An aspartate on a strand of Immunity protein 50, from Streptomyces, stood out in the target site: both chains of the starting antibody Fv reached it with positively charged side chains.

Target sequence: MRDNYLRFPGFENVSLEDSYVLDIAVHPGVLTLKIDLLLLPGHPEYRDPLLGERACFRQATVVFSSVRDLHWAGQSVIKSAIDASGSVDFGSVDSLTRLDDSFKIEGDWGEINLRSDTPSLSIDPAPTT

Starting Fv: VH: QVQLQESGPGLVKPSETLSLTCTVSGFSVDYLSWHWVRQAPGKGLEWLGVIRMGGKTFYNTPFTSRLTISVDTSKNQFSLKLSSVTAADTAVYYCARTLSLVIDHWGQGTLVTVSS VL: EIVLTQSPDFQSVTPKEKVTITCRASQSVSFNLHWYQQKPDQSPKLLIKHADTLESGIPSRFSGSGSGTDFTLTINSLEAEDAATYYCQQSDRKSWTFGQGTKLEIK

Co-folded model of the target and the binder:
């Protein structure tokens, strides 16, 4: 049975589809997504938007560990765009789903399929006033 | 308090373009995703399309050649244009906001009749 | 395209009774199935999100269950104010679809 990331421990009350992907990094055994993450009311770190803010966004990192069988359809297009211009707009995470230990992540960068541990979500410390 | 309100002509002639605007208050149209859904009289709900944060659009397949959804940030509005309308496009049109792939706010709806 | 088929199309029900409405998807939509209530001359309202999660402010007599292709909306003790049309909707694909609706009437 495939399920959505909202069922993963630590992913309660966030919206990846409404967030901005800042970077995607592939290393031996690890996949990391850096995200400007939308927090929803009910998240332990949620705070009402400050003056001038419209929503609660926090810098965060999604980490897949014990990664194997990683396949990134569309990766060569992303590498070519970075080589040509030095950067690329990643957009959002259109979906993140799990079937047993297999994960599928979709976005403007294509589709990543991998087997791994359930990813963790780490939210950066809030800036001090 | 987030509120969505549709506005536009209630009568459109066949072959012309249906044009509607959704005015958003209490939240910025620049964030989250904004949808149009319609309901023909006595019929069910039909999803038309979405404009996502950042401006990317997805349209329901039957409408891909006729539908345009756009955002006007300065007025905090998003809009729908549906070209080449026929009587089959007569419906109540709803604008809507999604959060986490769920519609959590709907406009009040506006009836558009396509008739000579 | 994913077709959502609701059952029944219409049901006349007595207050305080338990009501069950089903939604069947033509392909698996995992848990990305949501339920909306639409009262006459009103906009739809979200009831249940992600198959089984009750939206804030919705009475606890409403509940949802299911996953994959078969989903159920339950009203455990029907109130007169629950007379409405109920729609399921999937968001598992980029192209969203609604079920055809189930109309509940009192009596």
């Amino acid at each position: 049975m495939r399920d959505n990331y909202l069922r993963f421990p630590g992913f309660e009350n966030v919206s990846l589809e409404d967030s901005y992907v800042l970077d995607i990094a592939v290393h031996p055994g690890v996949l990391t997504l850096k995200i400007d993450l939308l927090l929803l009311p009910g998240h332990p770190e949620y705070r009402d938007p400050l003056l001038g803010e419209r929503a609660c966004f926090r810098q965060a990192t999604v980490v897949f560990s014990s990664v194997r069988d990683l396949h990134w359809a569309g990766q060569s297009v992303i590498k070519s765009a970075i080589d040509a211009s030095g950067s690329v707009d990643f957009g959002s995470v259109d979906s993140l789903t799990r079937l047993d230990d297999s994960f599928k992540i979709e976005g403007d960068w294509g589709e990543i399929n991998l087997r791994s541990d359930t990813p963790s979500l780490s939210i950066d410390p809030a800036p001090t006033t | 308090q987030v509120q969505l309100q549709e506005s536009g002509p209630g009568l459109v002639k066949p072959s012309e373009t249906l044009s509607l605007t959704c005015t958003v208050s209490g939240f910025s149209v620049d964030y989250l995703s904004w949808h149009w859904v319609r309901q023909a009289p006595g019929k069910g709900l039909e999803w038309l399309g979405v404009i996502r944060m950042g401006g990317k659009t997805f349209y329901n397949t039957p409408f891909t050649s006729r539908l345009t959804i756009s955002v006007d940030t300065s007025k905090n509005q998003f809009s729908l244009k549906l070209s080449s309308v026929t009587a089959a496009d007569t419906a109540v049109y709803y604008c809507a906001r999604t959060l986490s792939l769920v519609i959590d706010h709907w406009g009040q709806g506006t009836l558009v009749t396509v008739s000579s | 395209e994913i077709v959502l088929t609701q059952s029944p199309d219409f049901q006349s029900v007595t207050p305080k009774e338990k009501v069950t409405i089903t939604c069947r998807a033509s392909q698996s939509v995992s848990f990305n199935l949501h339920w909306y209530q639409q009262k006459p001359d009103q906009s739809p309202k979200l009831l249940i999100k992600h198959a089984d999660t009750l939206e804030s402010g919705i009475p606890s007599r409403f509940s949802g269950s299911g996953s994959g292709t078969d989903f159920t909306l339950t009203i455990n003790s029907l109130e007169a104010e629950d007379a409405a049309t109920y729609y399921c909707q999937q968001s598992d694909r980029k192209s969203w679809t609604f079920g055809q609706g189930t109309k509940l009437e009192i009596k």

That residue, target Asp94, formed salt bridges with heavy-chain Arg52 and light-chain Lys94. Numbering runs sequentially along each chain and follows no antibody scheme. Each mutant was built on the best design so far, called the template, and compared with it. All structures and effects on binding were computed from a model of the interface, and none was measured.

## Mutant 1

Heavy-chain p.Met53Gln and p.Lys56Ile made the modelled interaction much weaker. In CDR-H2, the methionine had rested against target Asp18, Ser19, Tyr20 and Phe57, while the lysine had paired with target Asp108. Glutamine made the first side chain polar, and isoleucine removed the charge from the second. Either loss could have mattered, but the mutant could not be placed reliably on the target. The starting design remained the template.

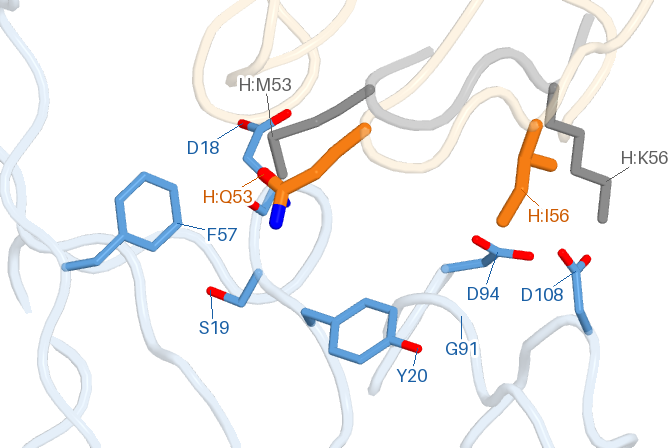
Heavy-chain p.Met53Gln and p.Lys56Ile, with old side chains in gray, new ones in orange and target residues, including Asp18, Tyr20, Phe57 and Asp108, in blue. The close-ups each come from a single predicted structure, whose polar contacts are dashed; a bond that most other predictions lack is treated as absent in the text.

## Mutant 2

With heavy-chain p.Ser28Thr, p.Leu99Asn and p.Ser100Asp, the modelled interaction weakened sharply. Heavy-chain Ser28 had lain against target Arg54, heavy-chain Leu99 had met target Leu40, and heavy-chain Ser100 had made a backbone hydrogen bond to target Asp18. No dependable structure of the complex emerged. Plausibly, asparagine spoiled a hydrophobic contact or the new aspartate was repelled by its acidic neighbour. The template was kept.

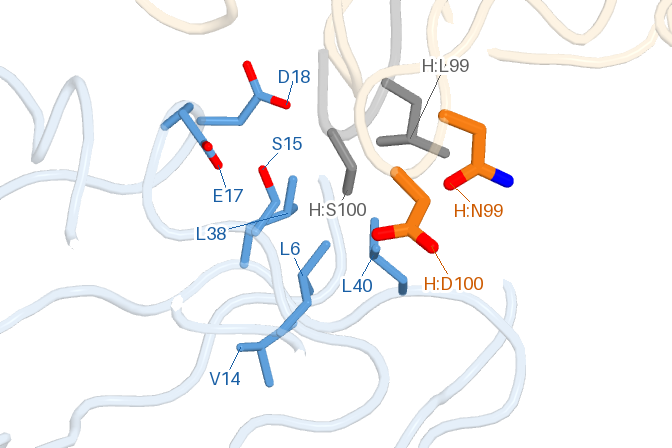
Heavy-chain p.Leu99Asn and p.Ser100Asp with target Glu17, Asp18, Leu38 and Leu40.

## Mutant 3

Combining heavy-chain p.Lys56Asn and p.Ser100Ile with light-chain p.Asn32Gly gave a far weaker modelled interaction. The original residues had supplied, respectively, a salt bridge to target Asp108, a backbone hydrogen bond to target Asp18 and a glancing contact with target Asn4. The new arrangement was too uncertain to interpret. As in mutant 1, heavy-chain position 56 had lost its charge, a possible cause that neither mutant isolated. These substitutions were dropped.

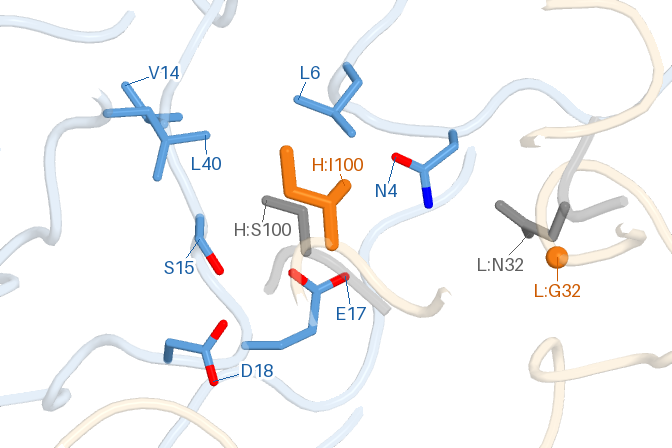
Heavy-chain p.Ser100Ile and light-chain p.Asn32Gly with target Asn4, Leu6, Asp18 and Leu40.

## Mutant 4

Light-chain p.Ser30Ile and p.Phe31Met strengthened the modelled interaction greatly. The serine had hydrogen-bonded to the backbone of target Arg2, whereas isoleucine fitted against target Arg2, Asp3 and Thr97. Methionine preserved the phenylalanine's contacts with target Asp3 and Arg7. Elsewhere, light-chain Arg93 took over the salt bridge to target Asp94 from light-chain Lys94. Broader packing near the target's N-terminus probably helped, although the substitutions were not tested separately. This mutant became the template.

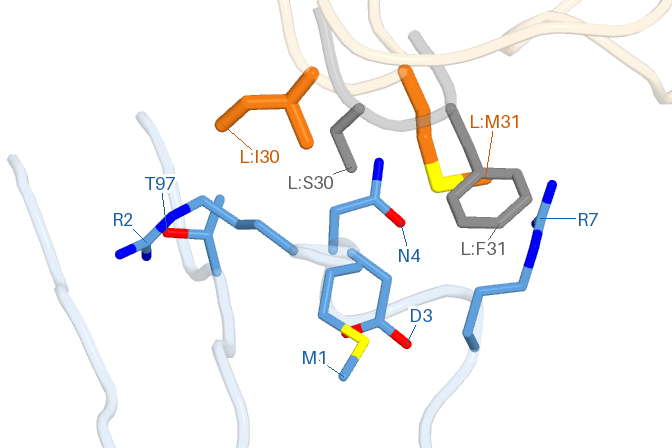
Light-chain p.Ser30Ile and p.Phe31Met with target Arg2, Asp3, Arg7 and Thr97.

## Mutant 5

Heavy-chain p.Arg52Lys with light-chain p.Thr53Gln and p.Arg93Lys left the modelled interaction essentially unchanged. Lysine at heavy-chain position 52 maintained the salt bridge to target Asp94, and light-chain position 53 had no consistent partner before or after. Light-chain Lys93 lost the arginine's contacts with target Asp94 and Glu106, salt bridge included, which suggested that they were dispensable. The template stayed as it was.

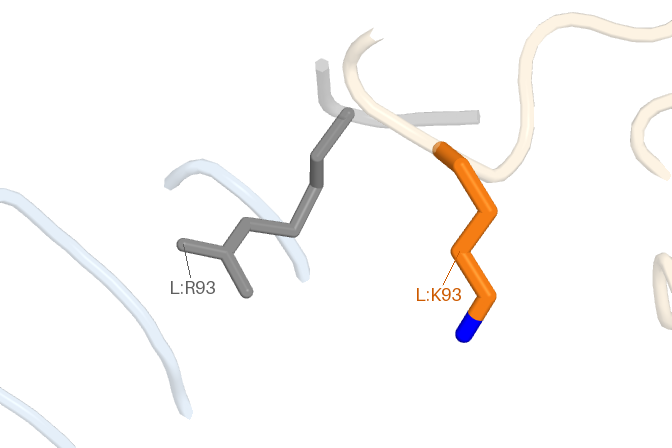
Light-chain p.Arg93Lys, with the old binder overlaid on the new pose and no target residue near enough to be drawn.

## Mutant 6

After heavy-chain p.Phe58Tyr and p.Ser100Gln and light-chain p.Asn32Leu, the modelled interaction grew stronger. The glutamine in CDR-H3 retained the backbone hydrogen bond to target Asp18, bonded to the backbone of target Val14 and settled against target Ser15 and Leu40. The tyrosine only grazed target Asp94, and the leucine, like its predecessor, hardly reached target Asn4. Heavy-chain Arg52 also gained a hydrogen bond to the backbone of target Glu17. Glutamine's longer reach and neutral amide offered the likeliest explanation, though an unproven one. All three substitutions were carried forward.

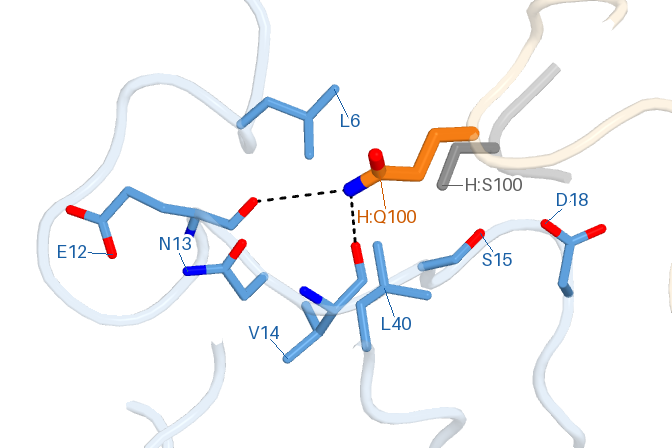
Heavy-chain p.Ser100Gln with target Val14, Ser15, Asp18 and Leu40.

## Mutant 7

Heavy-chain p.Phe27Leu and p.Tyr31Asp, together with light-chain p.Asp92Leu, weakened the modelled interaction. Heavy-chain Leu27 pressed against target Ala55. Where the tyrosine had leaned on target Arg54 and Phe57, aspartate formed a salt bridge with the former, still touched the latter and hydrogen-bonded to target Tyr20. Light-chain position 92, however, lost its salt bridge to target Arg2. That loss, or the cost of stripping water from the new carboxylate, may have outweighed the gains. The template was retained.

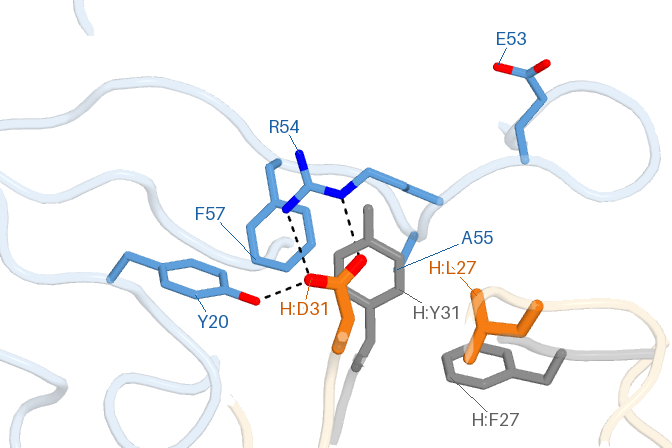
Heavy-chain p.Phe27Leu and p.Tyr31Asp with target Tyr20, Arg54, Ala55 and Phe57.

## Mutant 8

The heavy-chain substitutions p.Tyr31Trp, p.Met53Val and p.Thr98Asn produced a weaker modelled interaction. Tryptophan stayed against target Arg54 but missed target Phe57, the shorter valine no longer reached target Ser19, and asparagine gave up a faint contact with target Asp18. Heavy-chain Gln100 also lost its backbone hydrogen bond to that aspartate. A poorer fit around target Asp18 and Ser19 may have cost more than a new salt bridge between heavy-chain Asp30 and target Arg54 returned. Nothing was carried forward.

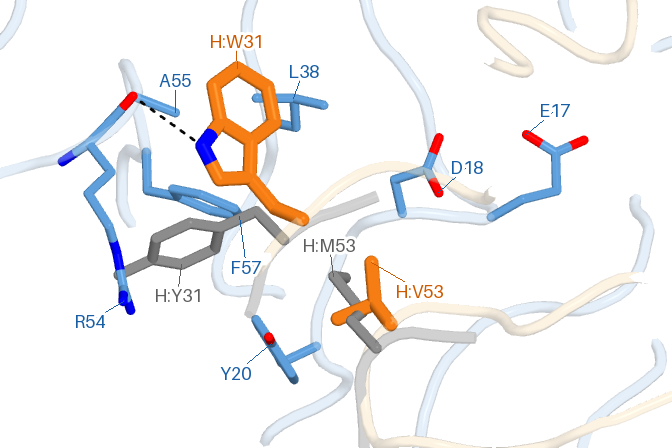
Heavy-chain p.Tyr31Trp and p.Met53Val with target Asp18, Tyr20, Arg54 and Phe57.

## Mutant 9

When heavy-chain p.Leu101Asn was joined by light-chain p.Met31Phe and p.Lys94Arg, the modelled interaction became stronger. Asparagine touched target Glu17 more lightly than leucine had, the restored phenylalanine met target Asn4, Leu6 and Arg7 just as methionine had, and arginine kept the template's salt bridge to target Asp94. These local contacts did not explain the gain.

Farther away, hydrogen bonds appeared from heavy-chain Arg52 to the backbone of target Val93 and from the backbone of light-chain Ser28 to target Arg2, while CDR-L2 lost contacts with target Leu6 and Arg7. The mutant replaced the template.

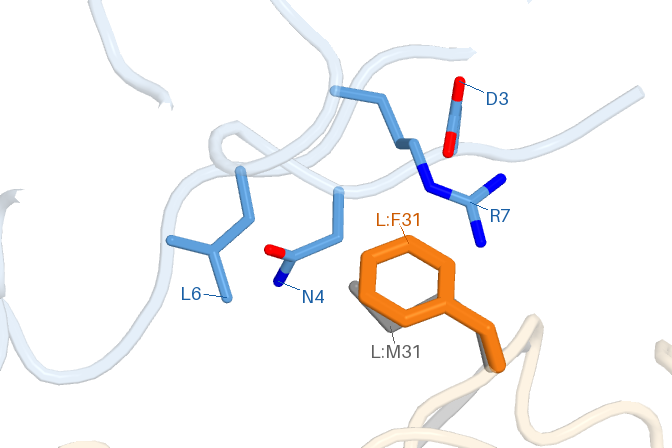
Light-chain p.Met31Phe with target Asp3, Asn4, Leu6 and Arg7.

## Mutant 10

Heavy-chain p.Gly54Thr and p.Lys56Arg with light-chain p.Ser95Pro strengthened the modelled interaction. Glycine had merely brushed target Tyr20, whereas threonine supplied a side chain that rested on target Gly91. Arginine preserved the salt bridge to target Asp108. Neither serine nor proline engaged the target steadily, though proline may have stiffened CDR-L3. Added packing with the charge conserved was a reasonable interpretation, and all three substitutions entered the template.

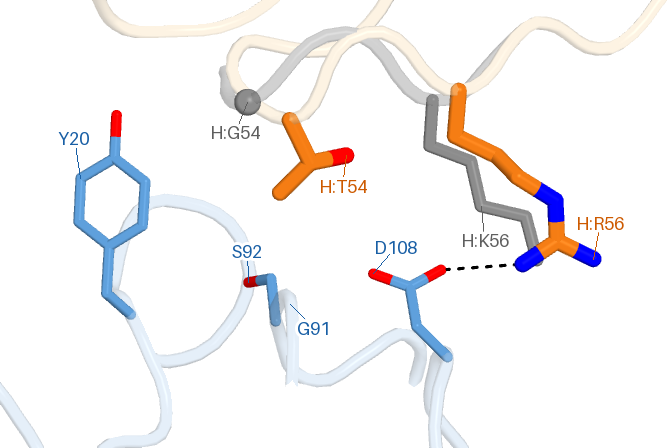
Heavy-chain p.Gly54Thr and p.Lys56Arg with target Tyr20, Gly91, Ser92 and Asp108.

## Mutant 11

With heavy-chain p.Arg52Lys and p.Thr98Ser and light-chain p.Arg93Lys, the modelled interaction held about level. Heavy-chain Lys52 lost the hydrogen bond to the backbone of target Glu17 but kept the links to target Val93 and Asp94. Serine, like threonine, only skimmed target Asp18. Light-chain position 93 stayed near the like charge of target Arg2 and now also approached target Lys104. Conserving charge and polarity apparently sufficed, and the template stood.

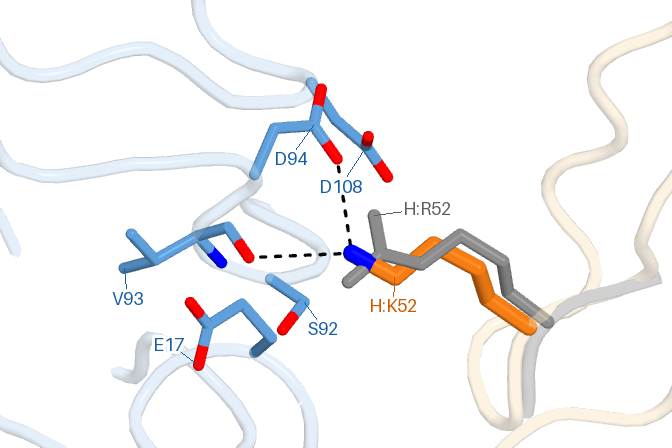
Heavy-chain p.Arg52Lys with target Glu17, Val93 and Asp94.

## Mutant 12

Heavy-chain p.Asp30Val and p.Tyr31Gln plus light-chain p.Arg93Trp made no appreciable difference to the modelled interaction. Heavy-chain position 30 remained at the fringe of target Tyr20, and glutamine contacted target Arg54 but not target Phe57. Tryptophan replaced a like-charge encounter at target Arg2 with packing, while light-chain Arg94 lost its salt bridge to target Asp94. Gains and losses may have cancelled. The template was unchanged.

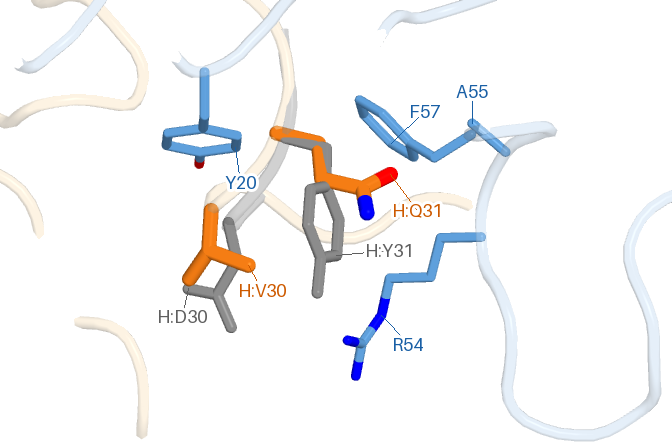
Heavy-chain p.Asp30Val and p.Tyr31Gln with target Tyr20, Arg54 and Phe57.

## Mutant 13

Following heavy-chain p.Arg52Asn and p.Tyr58Trp and light-chain p.Ile30Leu, the modelled interaction was about as strong as before. Asparagine exchanged the arginine's contacts for a hydrogen bond to target Ser92. Tryptophan lay against target Asp94, to which tyrosine had hydrogen-bonded, and leucine extended the isoleucine's packing to target Asn4. Target Asp94 lost its salt bridges from heavy-chain position 52 and light-chain Arg94, but heavy-chain Arg56 now paired with it, perhaps compensating. These substitutions were not adopted.

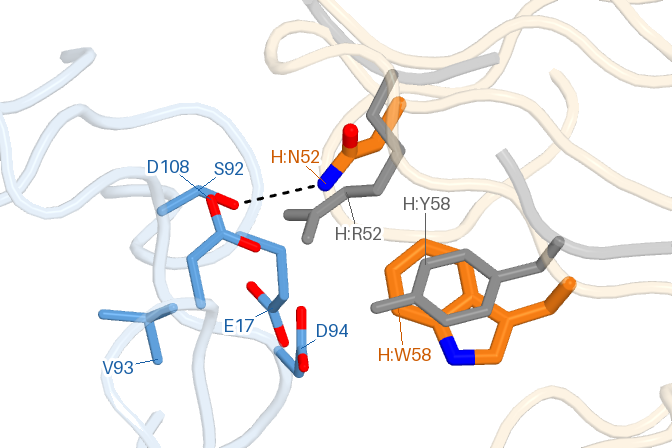
Heavy-chain p.Arg52Asn and p.Tyr58Trp with target Ser92, Asp94 and Asp108.

## Mutant 14

Heavy-chain p.Ser33Arg with light-chain p.Ile30Asn and p.His50Tyr weakened the modelled interaction severely. Where serine had scarcely met target Asp18, arginine formed a salt bridge and also bonded to the backbone of target Glu17. Asparagine traded packing against target Arg2 and Asp3 for a hydrogen bond to the former's backbone, and tyrosine lost a slight contact with target Leu6.

The binder shifted, and heavy-chain Arg52 lost its hydrogen bonds to the target backbone. The bulky new arginine may have displaced its neighbours, though the lost light-chain packing could also have contributed. The mutant was set aside.

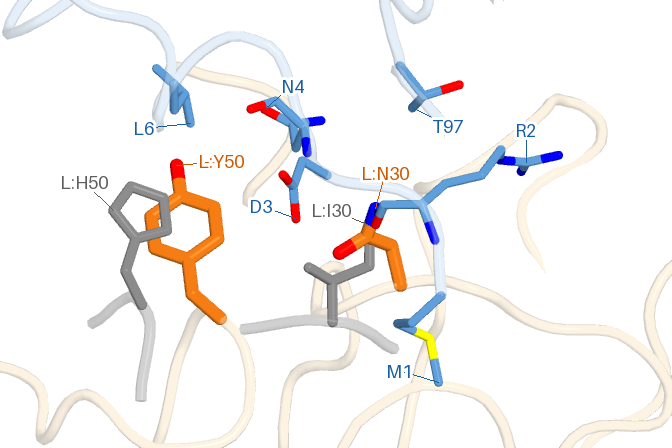
Light-chain p.Ile30Asn and p.His50Tyr with target Arg2, Asp3 and Leu6.

## Mutant 15

Introducing heavy-chain p.Tyr31Asp and p.Asn101Arg with light-chain p.Ile30Trp left the modelled interaction far weaker. Aspartate hydrogen-bonded to target Tyr20 but abandoned target Arg54 and Phe57. Arginine added a salt bridge to target Glu17 and a hydrogen bond to the backbone of target Asp94, while tryptophan spread across target Arg2, Asp3, Asn4 and Thr97. Meanwhile, light-chain Ser28 lost its hydrogen bond to target Arg2, and light-chain Arg94 its salt bridge to target Asp94. Lost aromatic packing or crowding by the larger residues may have been responsible. The template was kept.

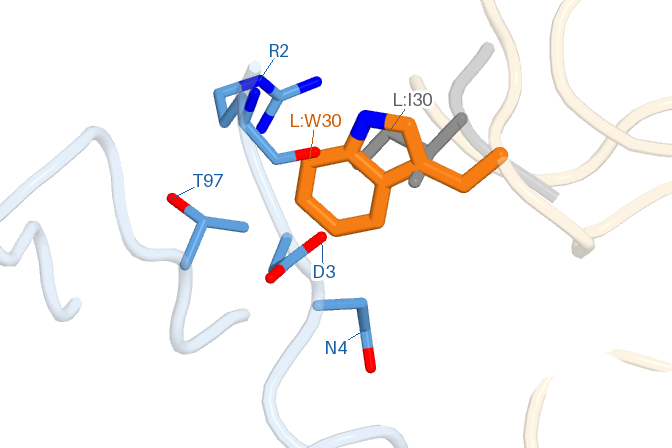
Light-chain p.Ile30Trp with target Arg2, Asp3, Asn4 and Thr97.

## The resulting design

Mutant 10 was the best design overall, with a modelled interaction far stronger than at the start. It carried heavy-chain p.Gly54Thr, p.Lys56Arg, p.Phe58Tyr, p.Ser100Gln and p.Leu101Asn, and light-chain p.Ser30Ile, p.Asn32Leu, p.Lys94Arg and p.Ser95Pro. Light-chain position 31 had returned to phenylalanine.

Final Fv: VH: QVQLQESGPGLVKPSETLSLTCTVSGFSVDYLSWHWVRQAPGKGLEWLGVIRMTGRTYYNTPFTSRLTISVDTSKNQFSLKLSSVTAADTAVYYCARTLQNVIDHWGQGTLVTVSS VL: EIVLTQSPDFQSVTPKEKVTITCRASQSVIFLLHWYQQKPDQSPKLLIKHADTLESGIPSRFSGSGSGTDFTLTINSLEAEDAATYYCQQSDRRPWTFGQGTKLEIK

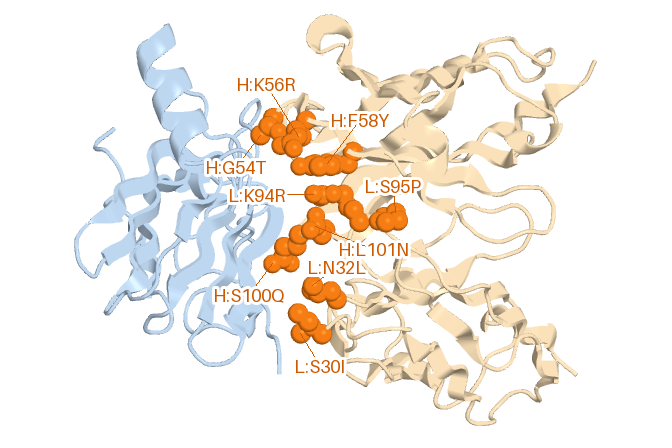
The whole final complex, with the target pale blue, the binder pale orange and side chains that differ from the start as orange spheres.

## What the predictions favored

The predictions favored positive side chains facing target Asp94 and Asp108, supplied by heavy-chain Arg52 and Arg56 and light-chain Arg94. Heavy-chain position 52 tolerated lysine, and even asparagine when a neighbour took over its salt bridge. Around target Asp18, the preferred heavy-chain residues were uncharged: Met53 for its long, flexible side chain, Leu99 against target Leu40, and Gln100 reaching the target backbone. Heavy-chain Tyr31 and Thr54 added packing nearby. At the target's N-terminus, the predictions favored isoleucine or leucine at light-chain position 30, phenylalanine or methionine at light-chain position 31, and light-chain Asp92 opposite target Arg2.

The changes to avoid, all inferred from combined substitutions, were removing the charge at heavy-chain position 56, shortening heavy-chain Met53 or making it polar, and placing aspartate at heavy-chain position 31 or 100. Arginine at heavy-chain position 33 or 101 also called for caution: each formed a new salt bridge, yet in mutants that lost established contacts and had much weaker predicted binding.